A phenylalanine stands out on one strand of this site on translation initiation factor IF-2 from Pseudomonadota, among aliphatic side chains and beside loops rich in lysine.

Target sequence: MSGMLSPERRETFLGNAEILEIFNITKVGKVAGCRVIEGSVERGAQVRLIRDNVVIHEGKLGTLKRFKDDVKEVHAGQECGMNFENYQDMRAGDVIECFRVEEIARTL

The starting design, a helical minibinder of 76 residues: NPEYARVLAAALAWLDRARRRITDPELRAEFEALRASFEEEAERHRGSSNVALFEQIFGDIEAFVVELIEADERLQ

Modelled complex:
């Protein structure tokens, strides 16, 4: 692998979820109730929020829970709650695209 | 949704019991604001089939309320 001197950034698709409803509780915060449609959603993953087929935000998943439990991942067909770091404008109907970013070292 | 209605009723009963554990005026005001917010959102979602989300939200509420109770007890 020659000719590449700087790290290459790769994105790996993990899954999609749809926001079904939003709970916004004073002092507790805003949580999106979601259903995973394809693949999986993972704690700590990068996410894109898609509205009307347009990416409206890209960021990082805040929390990921099933019922009362923090979980590492949620698979297609399951429901979960999530929020997003520094982002509160999510709405029912938004699609959450979950992916992982890796930096791949290049060798001379 | 009869499952949602049942879990909501249980949550409100729990909040009723917890309220009795909070006597400090400032802590009680925080509790009442939280409860009012929860009741408003629960009503908005009355038709929901997503009991898992409801249970997640109420778990977070329980944790916050326990902190209020512990804070109130330290003022004893």
């Amino acid at each position: 692998m020659s000719g590449m001197l700087s790290p290459e950034r790769r994105e790996t698709f993990l899954g999609n979820a749809e926001i079904l409803e939003i709970f916004n509780i004073t002092k507790v915060g805003k949580v999106a109730g979601c259903r995973v449609i394809e693949g999986s959603v993972e704690r700590g993953a990068q996410v894109r929020l898609i509205r009307d087929n347009v990416v409206i935000h890209e960021g990082k998943l805040g929390t990921l829970k099933r019922f009362k439990d923090d979980v590492k991942e949620v698979h297609a067909g399951q429901e979960c709650g999530m929020n997003f770091e520094n982002y509160q404008d999510m709405r029912a109907g938004d699609v959450i695209e979950c992916f992982r970013v890796e930096e791949i070292a290049r060798t001379l | 949704n009869p499952e949602y209605a049942r879990v909501l009723a249980a949550a409100l009963a729990w909040l009723d019991r917890a309220r009795r554990r909070i006597t400090d005026p400032e802590l009680r005001a925080e509790f009442e604001a939280l409860r009012a917010s929860f009741e408003e959102e629960a009503e908005r979602h009355r038709g929901s089939s997503n009991v898992a989300l409801f249970e997640q939200i109420f778990g977070d509420i329980e944790a916050f309320v326990v902190e209020l109770i512990e804070a109130d007890e330290r003022l004893q």

All structures and binding outcomes described here come from computation rather than measurement.

## Positions 37, 52 and 56

What follows from changing the binder's S to R at position 37, A to Y at position 52 and Q to F at position 56?

Computed binding goes down. In the starting design, our first baseline, S37 hydrogen-bonds to target T26, A52 touches target F67, and Q56 hydrogen-bonds to the backbone of target G81. The candidate cannot be placed reliably, and no single replacement can be blamed.

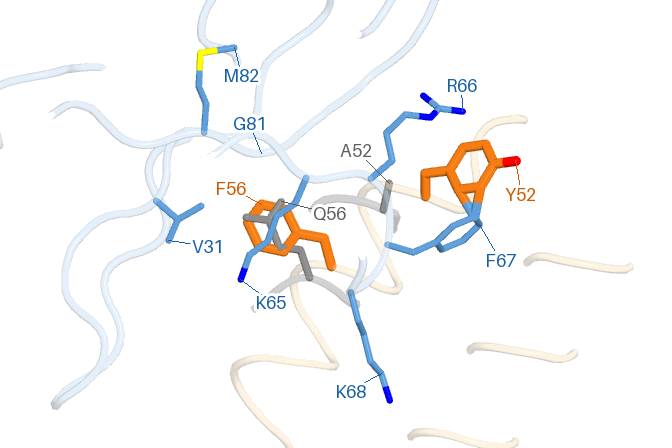
Q to F at position 56 and A to Y at position 52 near target K65, F67 and G81, with old side chains gray, new ones orange and target residues blue. In every panel, a dashed line is a polar contact in that particular model; the text counts only contacts that most of the models share.

## Position 64

Does F to A at position 64 matter?

It is predicted to be neutral, and the baseline stays. The ring rests against target K27, whereas alanine only grazes target V28, so that ring contact seems dispensable.

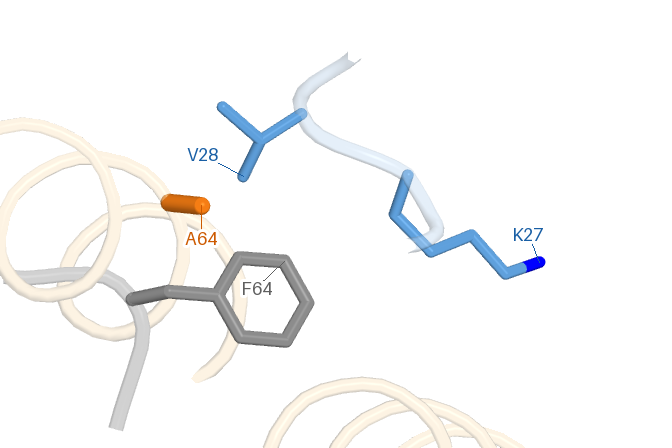
F to A at position 64, with target K27 and V28.

## Position 38

How does F to E at position 38 fare?

The replacement is predicted to be damaging. F38, on the second helix, lies against target I25. No dependable arrangement emerges with glutamate, plausibly because a charge suits this nonpolar contact poorly.

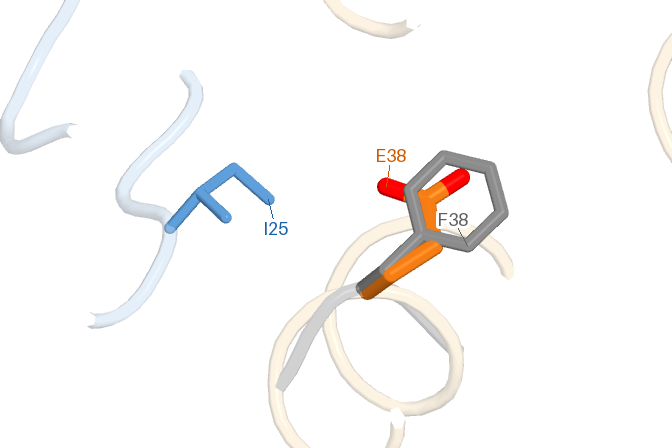
F to E at position 38, with target I25.

## Position 52

What does A to Y at position 52 do alone?

It is predicted to be tolerated, without displacing the baseline. Tyrosine keeps alanine's contact with target F67 and also reaches target E79, to no evident benefit.

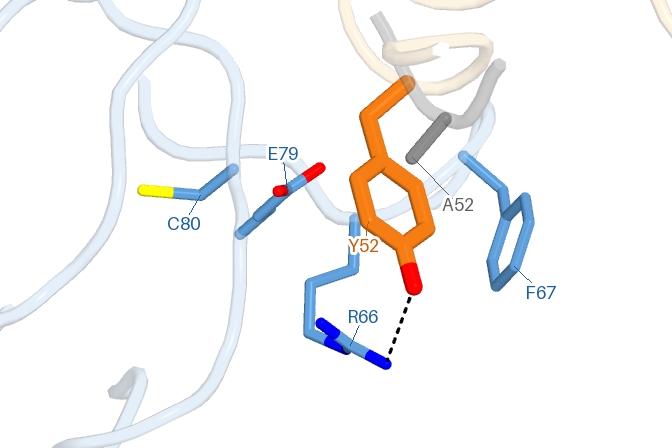
A to Y at position 52, with target F67 and E79.

## Position 60

What is the effect of D to F at position 60?

Computed binding goes up sharply, and this candidate becomes the baseline. Aspartate, on the third helix, touches target V28 and forms a salt bridge with target K65. Phenylalanine instead spreads over target V31, T63, K65, G81, M82 and N83. Glycine's lack of a side chain probably leaves room for the ring, whose burial against valine and the lysine's hydrocarbon stem could outweigh the lost charge pair.

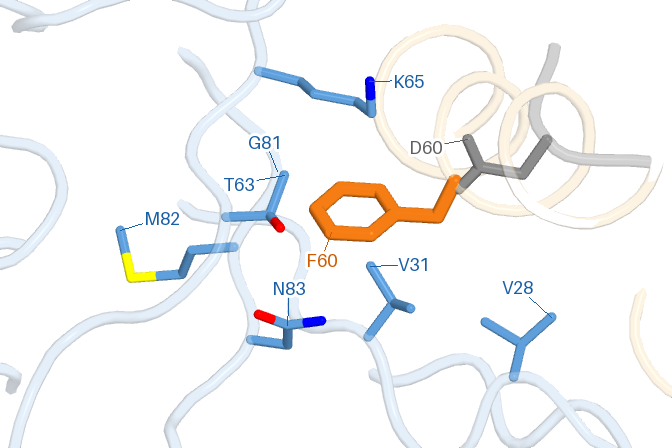
D to F at position 60, with target V31, K65, G81 and N83.

## Positions 56 and 60

What if Q to L at position 56 accompanies F to L at position 60?

The pair comes out far behind in the prediction. L56 remains against target F67 but loses glutamine's hydrogen bond to that residue's backbone. L60 no longer reaches target T63, M82 or N83. Either loss could contribute.

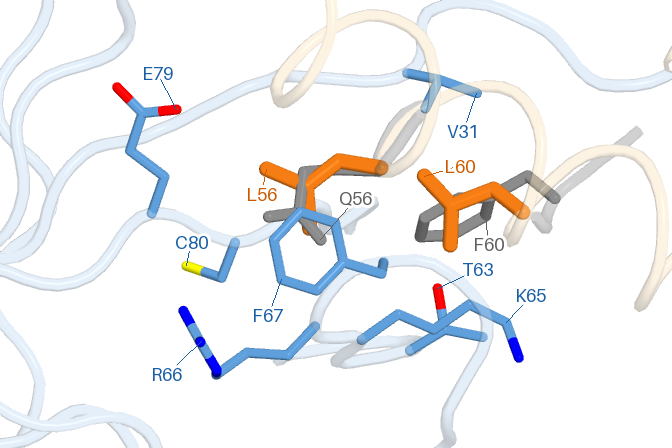
F to L at position 60 and Q to L at position 56, with target V31, K65 and F67.

## Position 57

How does the binder respond to I to R at position 57?

This is predicted to be strongly deleterious. Isoleucine sits against target F23, V31 and G33, a nonpolar strand surface that probably cannot accommodate a long, charged side chain. The candidate's own placement is too uncertain to confirm that.

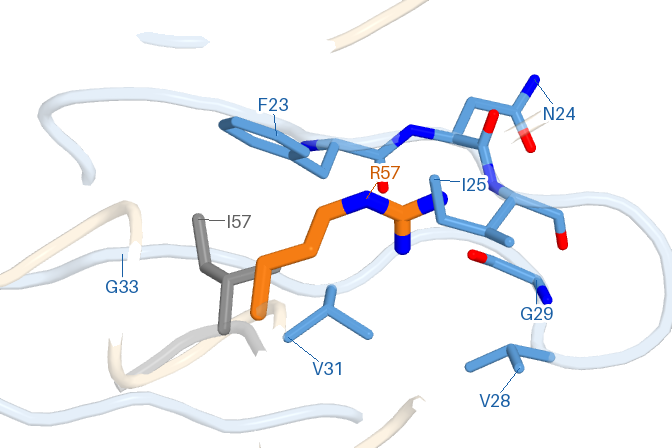
I to R at position 57, laid onto the earlier design's pose, with target F23, I25 and V31.

## Positions 56 and 61

What comes of Q to A at position 56 with I to V at position 61?

Together they are predicted to be advantageous, and both enter the baseline. Alanine gives up glutamine's contacts with target R66 and C80, but its backbone hydrogen-bonds to that of target F67. Valine retains isoleucine's contact with target I25. Smaller side chains may let the third helix settle more comfortably, though their contributions cannot be separated.

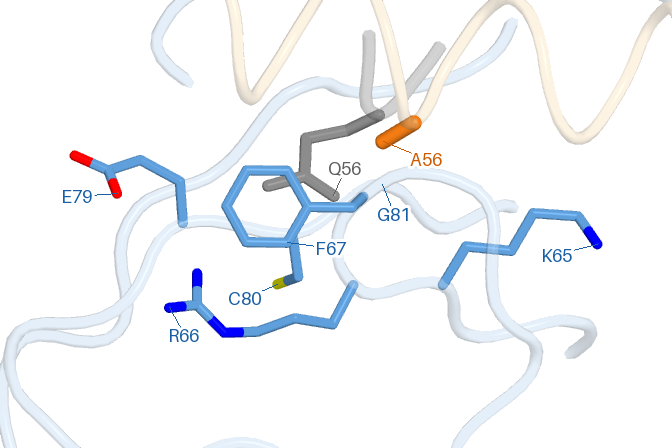
Q to A at position 56, with target R66, F67 and C80.

## Position 62

Does E to Q at position 62 change anything?

Computed binding holds about level, so E62 stays. Glutamine loses the salt bridge to target K68 and scarcely meets that loop residue, suggesting that the charge pair adds little.

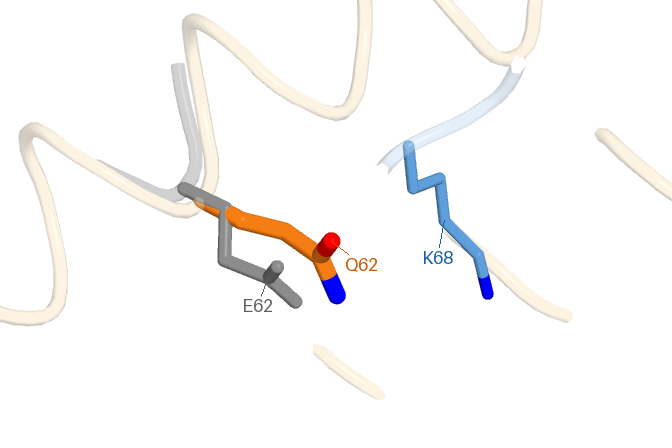
E to Q at position 62, with target K68.

## Positions 41, 52 and 63

Where do E to F at position 41, A to P at position 52 and A to D at position 63 lead?

The candidate comes out ahead in the prediction, and all three are carried forward. F41 lies against target E21 and F23, where glutamate touched target F23, N24 and I25. P52 keeps the contact with target F67. Unlike alanine, D63 reaches the target, pairing with K65 despite the like charge of nearby D70.

Elsewhere, binder S37 loses its hydrogen bonds to target T26, while binder L34 gains target F23 and I25, and binder E30 forms a salt bridge with target K27. Both nonpolar packing and charge pairing may help, but no replacement earns the credit alone.

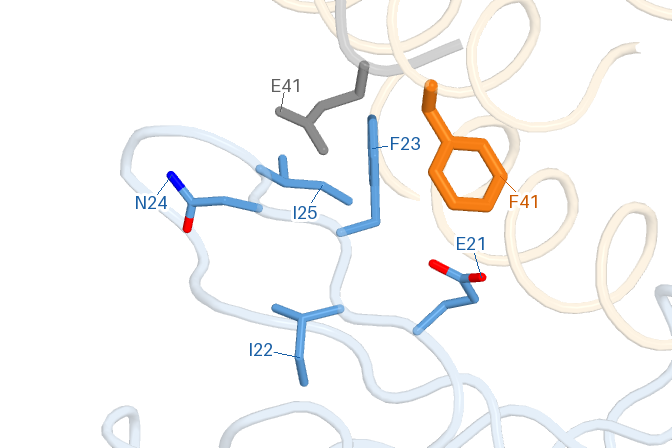
E to F at position 41, with target E21, F23 and N24.

## Position 57 again

What happens with I to A at position 57?

Computed binding goes down. Alanine still touches target F23 but falls short of target V31, probably leaving a gap that isoleucine fills. The recently gained contacts of binder E30 and L34 also disappear.

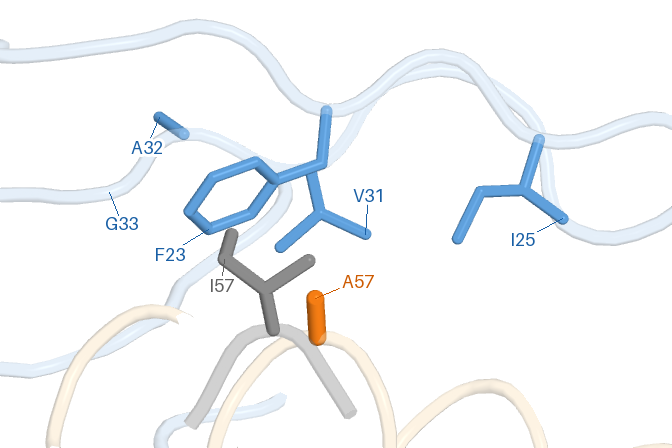
I to A at position 57, with target F23 and V31.

## Leucine at position 60

How does F to L at position 60 fare by itself?

It is predicted to be deleterious. Leucine covers most of the ring's patch but misses target N83, and binder A56 loses its backbone hydrogen bond to target F67. Nonpolar character alone apparently cannot substitute for a broad, flat ring.

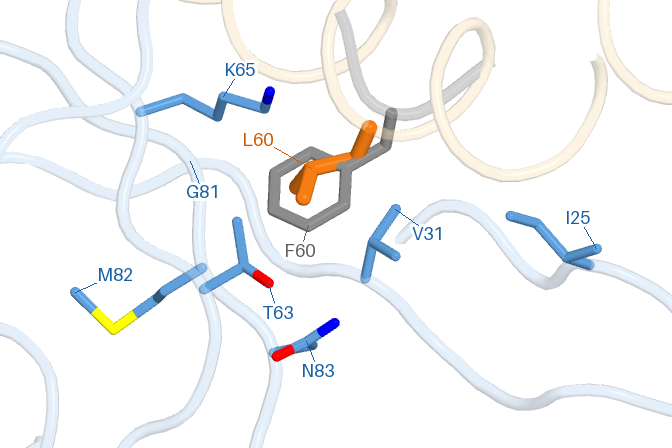
F to L at position 60, with target V31, G81 and N83.

## Positions 58 and 60

What about F to N at position 58 with F to V at position 60?

Computed binding goes down steeply. N58 all but loses the ring's contact with target K68, and V60 keeps only target V31 and K65 from phenylalanine's patch. Reduced packing at either position could be responsible.

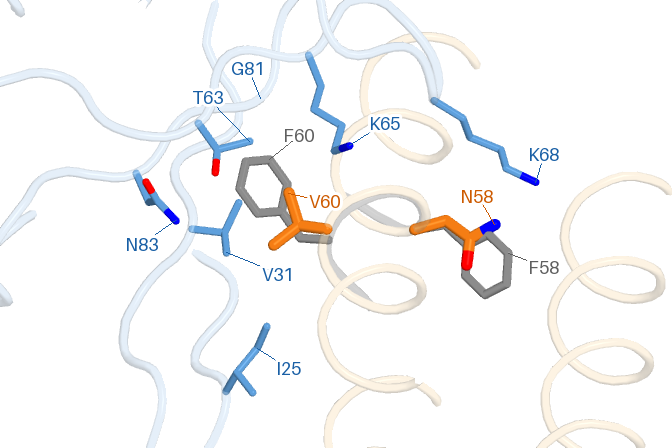
F to V at position 60 and F to N at position 58, with target V31, K65 and K68.

## Positions 38, 44 and 60

How do F to M at position 38, R to Y at position 44 and F to L at position 60 combine?

They are predicted to be highly damaging. In the baseline, F38 meets target F23, R44 skims target I22, and F60 covers the patch around target G81. Leucine is already unfavorable alone, but without a trustworthy model of this complex the other replacements' roles remain unknown.

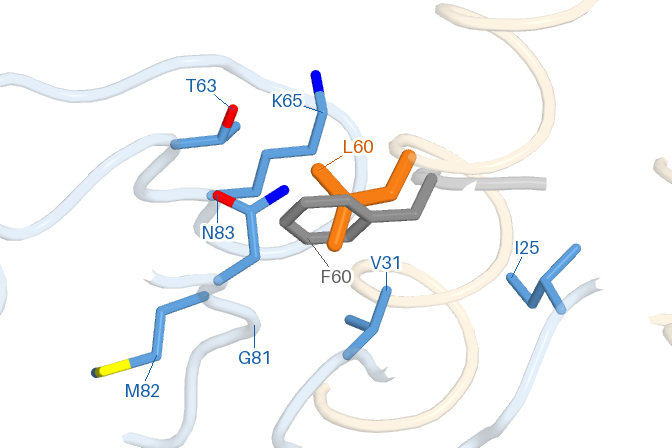
F to L at position 60, with target V31, K65 and G81.

## Position 13

What does A to G at position 13 bring?

It is predicted to be neutral and is not kept. Neither residue at this first-helix position makes lasting contact with the target.

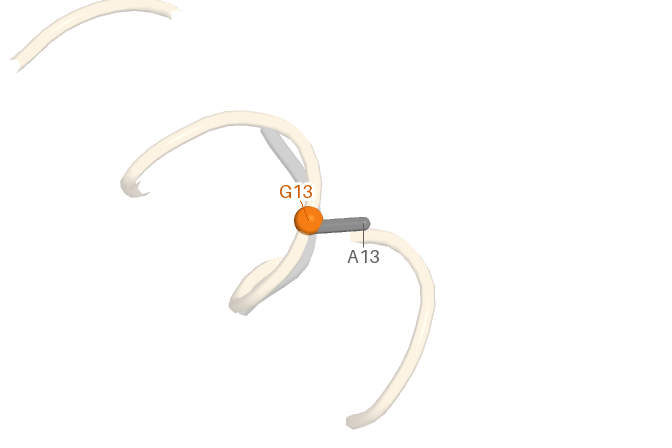
A to G at position 13, with no target residue near enough to draw.

## Positions 34, 50 and 60

What results from L to F at position 34, N to V at position 50 and F to M at position 60?

This candidate comes out far behind in the prediction. Each new side chain keeps its predecessor's target partners: F23 and I25 for position 34, E79 for loop position 50, and the whole G81 patch for position 60. These contacts do not explain the drop, although losses elsewhere, including binder E30's salt bridge to target K27, may contribute.

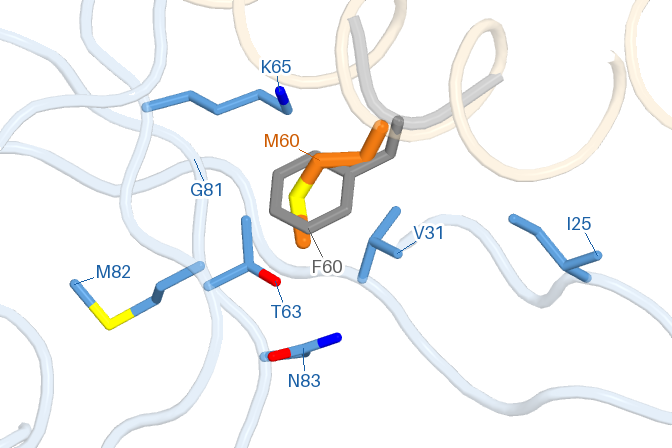
F to M at position 60, with target V31, G81 and N83.

## Position 45

How does H to G at position 45 turn out?

The replacement is predicted to be beneficial and joins the baseline. Histidine, on the second helix, touches and hydrogen-bonds to target E21, while glycine has no persistent partner. The contacts do not account for the gain; relief of crowding is one possibility.

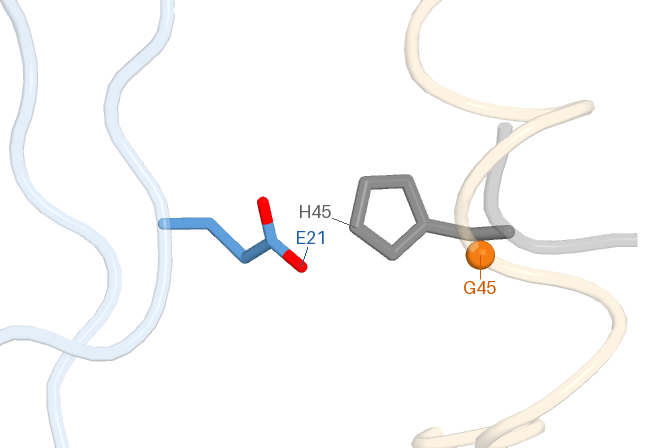
H to G at position 45, with target E21.

## Valine at position 60

What does F to V at position 60 do on its own?

Computed binding goes down by a large margin. Valine touches target V31, K65 and G81 but loses target T63, M82 and N83, and binder E30 parts from target K27. The short, branched side chain seems unable to span the patch.

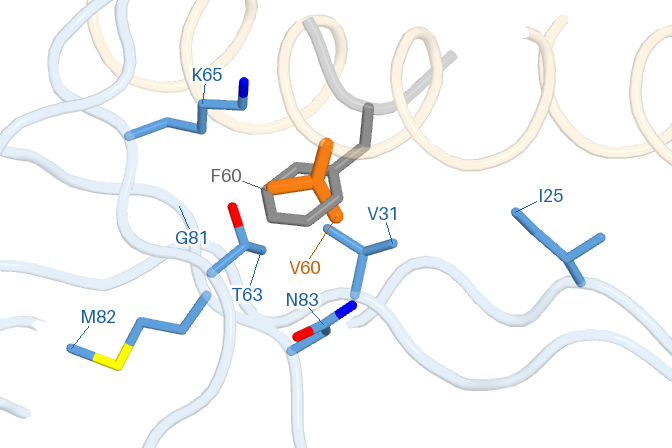
F to V at position 60, with target V31, T63, G81 and N83.

## What the target wants

The best design overall: NPEYARVLAAALAWLDRARRRITDPELRAEFEALRASFEEFAERGRGSSNVPLFEAIFGFVEDFVVELIEADERLQ

It carries F41, G45, P52, A56, F60, V61 and D63, and comes out far ahead of the start in the prediction, with a confidently modelled interface.

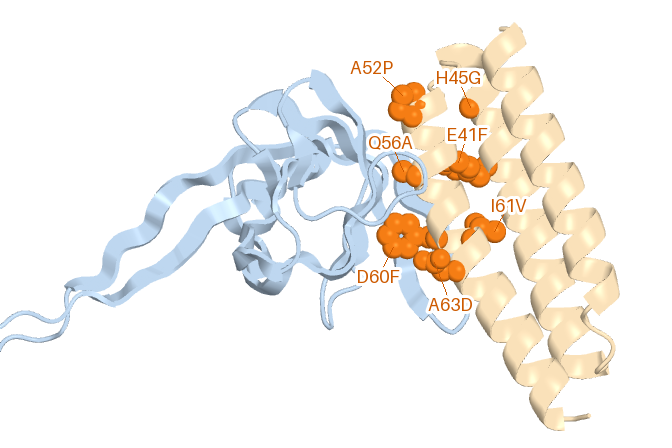
The final complex, with the target pale blue, the binder pale orange and side chains that differ from the start as orange spheres.

The predictions most clearly favor phenylalanine at binder position 60, over target V31, K65 and G81, and a substantial nonpolar residue such as isoleucine at position 57, against target F23 and V31. On the second helix they favor keeping F38, which joins binder L34 and F41 around target F23. Glycine is preferred to histidine at position 45. The binder's small A56 and V61 are supported only as a pair, and F41, P52 and D63 only as a group.

The predictions argue against aspartate, leucine or valine at position 60, arginine or alanine at 57, and glutamate at 38. They are largely indifferent to the ring at 64 and the charge at 62, and chiefly favor close nonpolar coverage of the target's strands.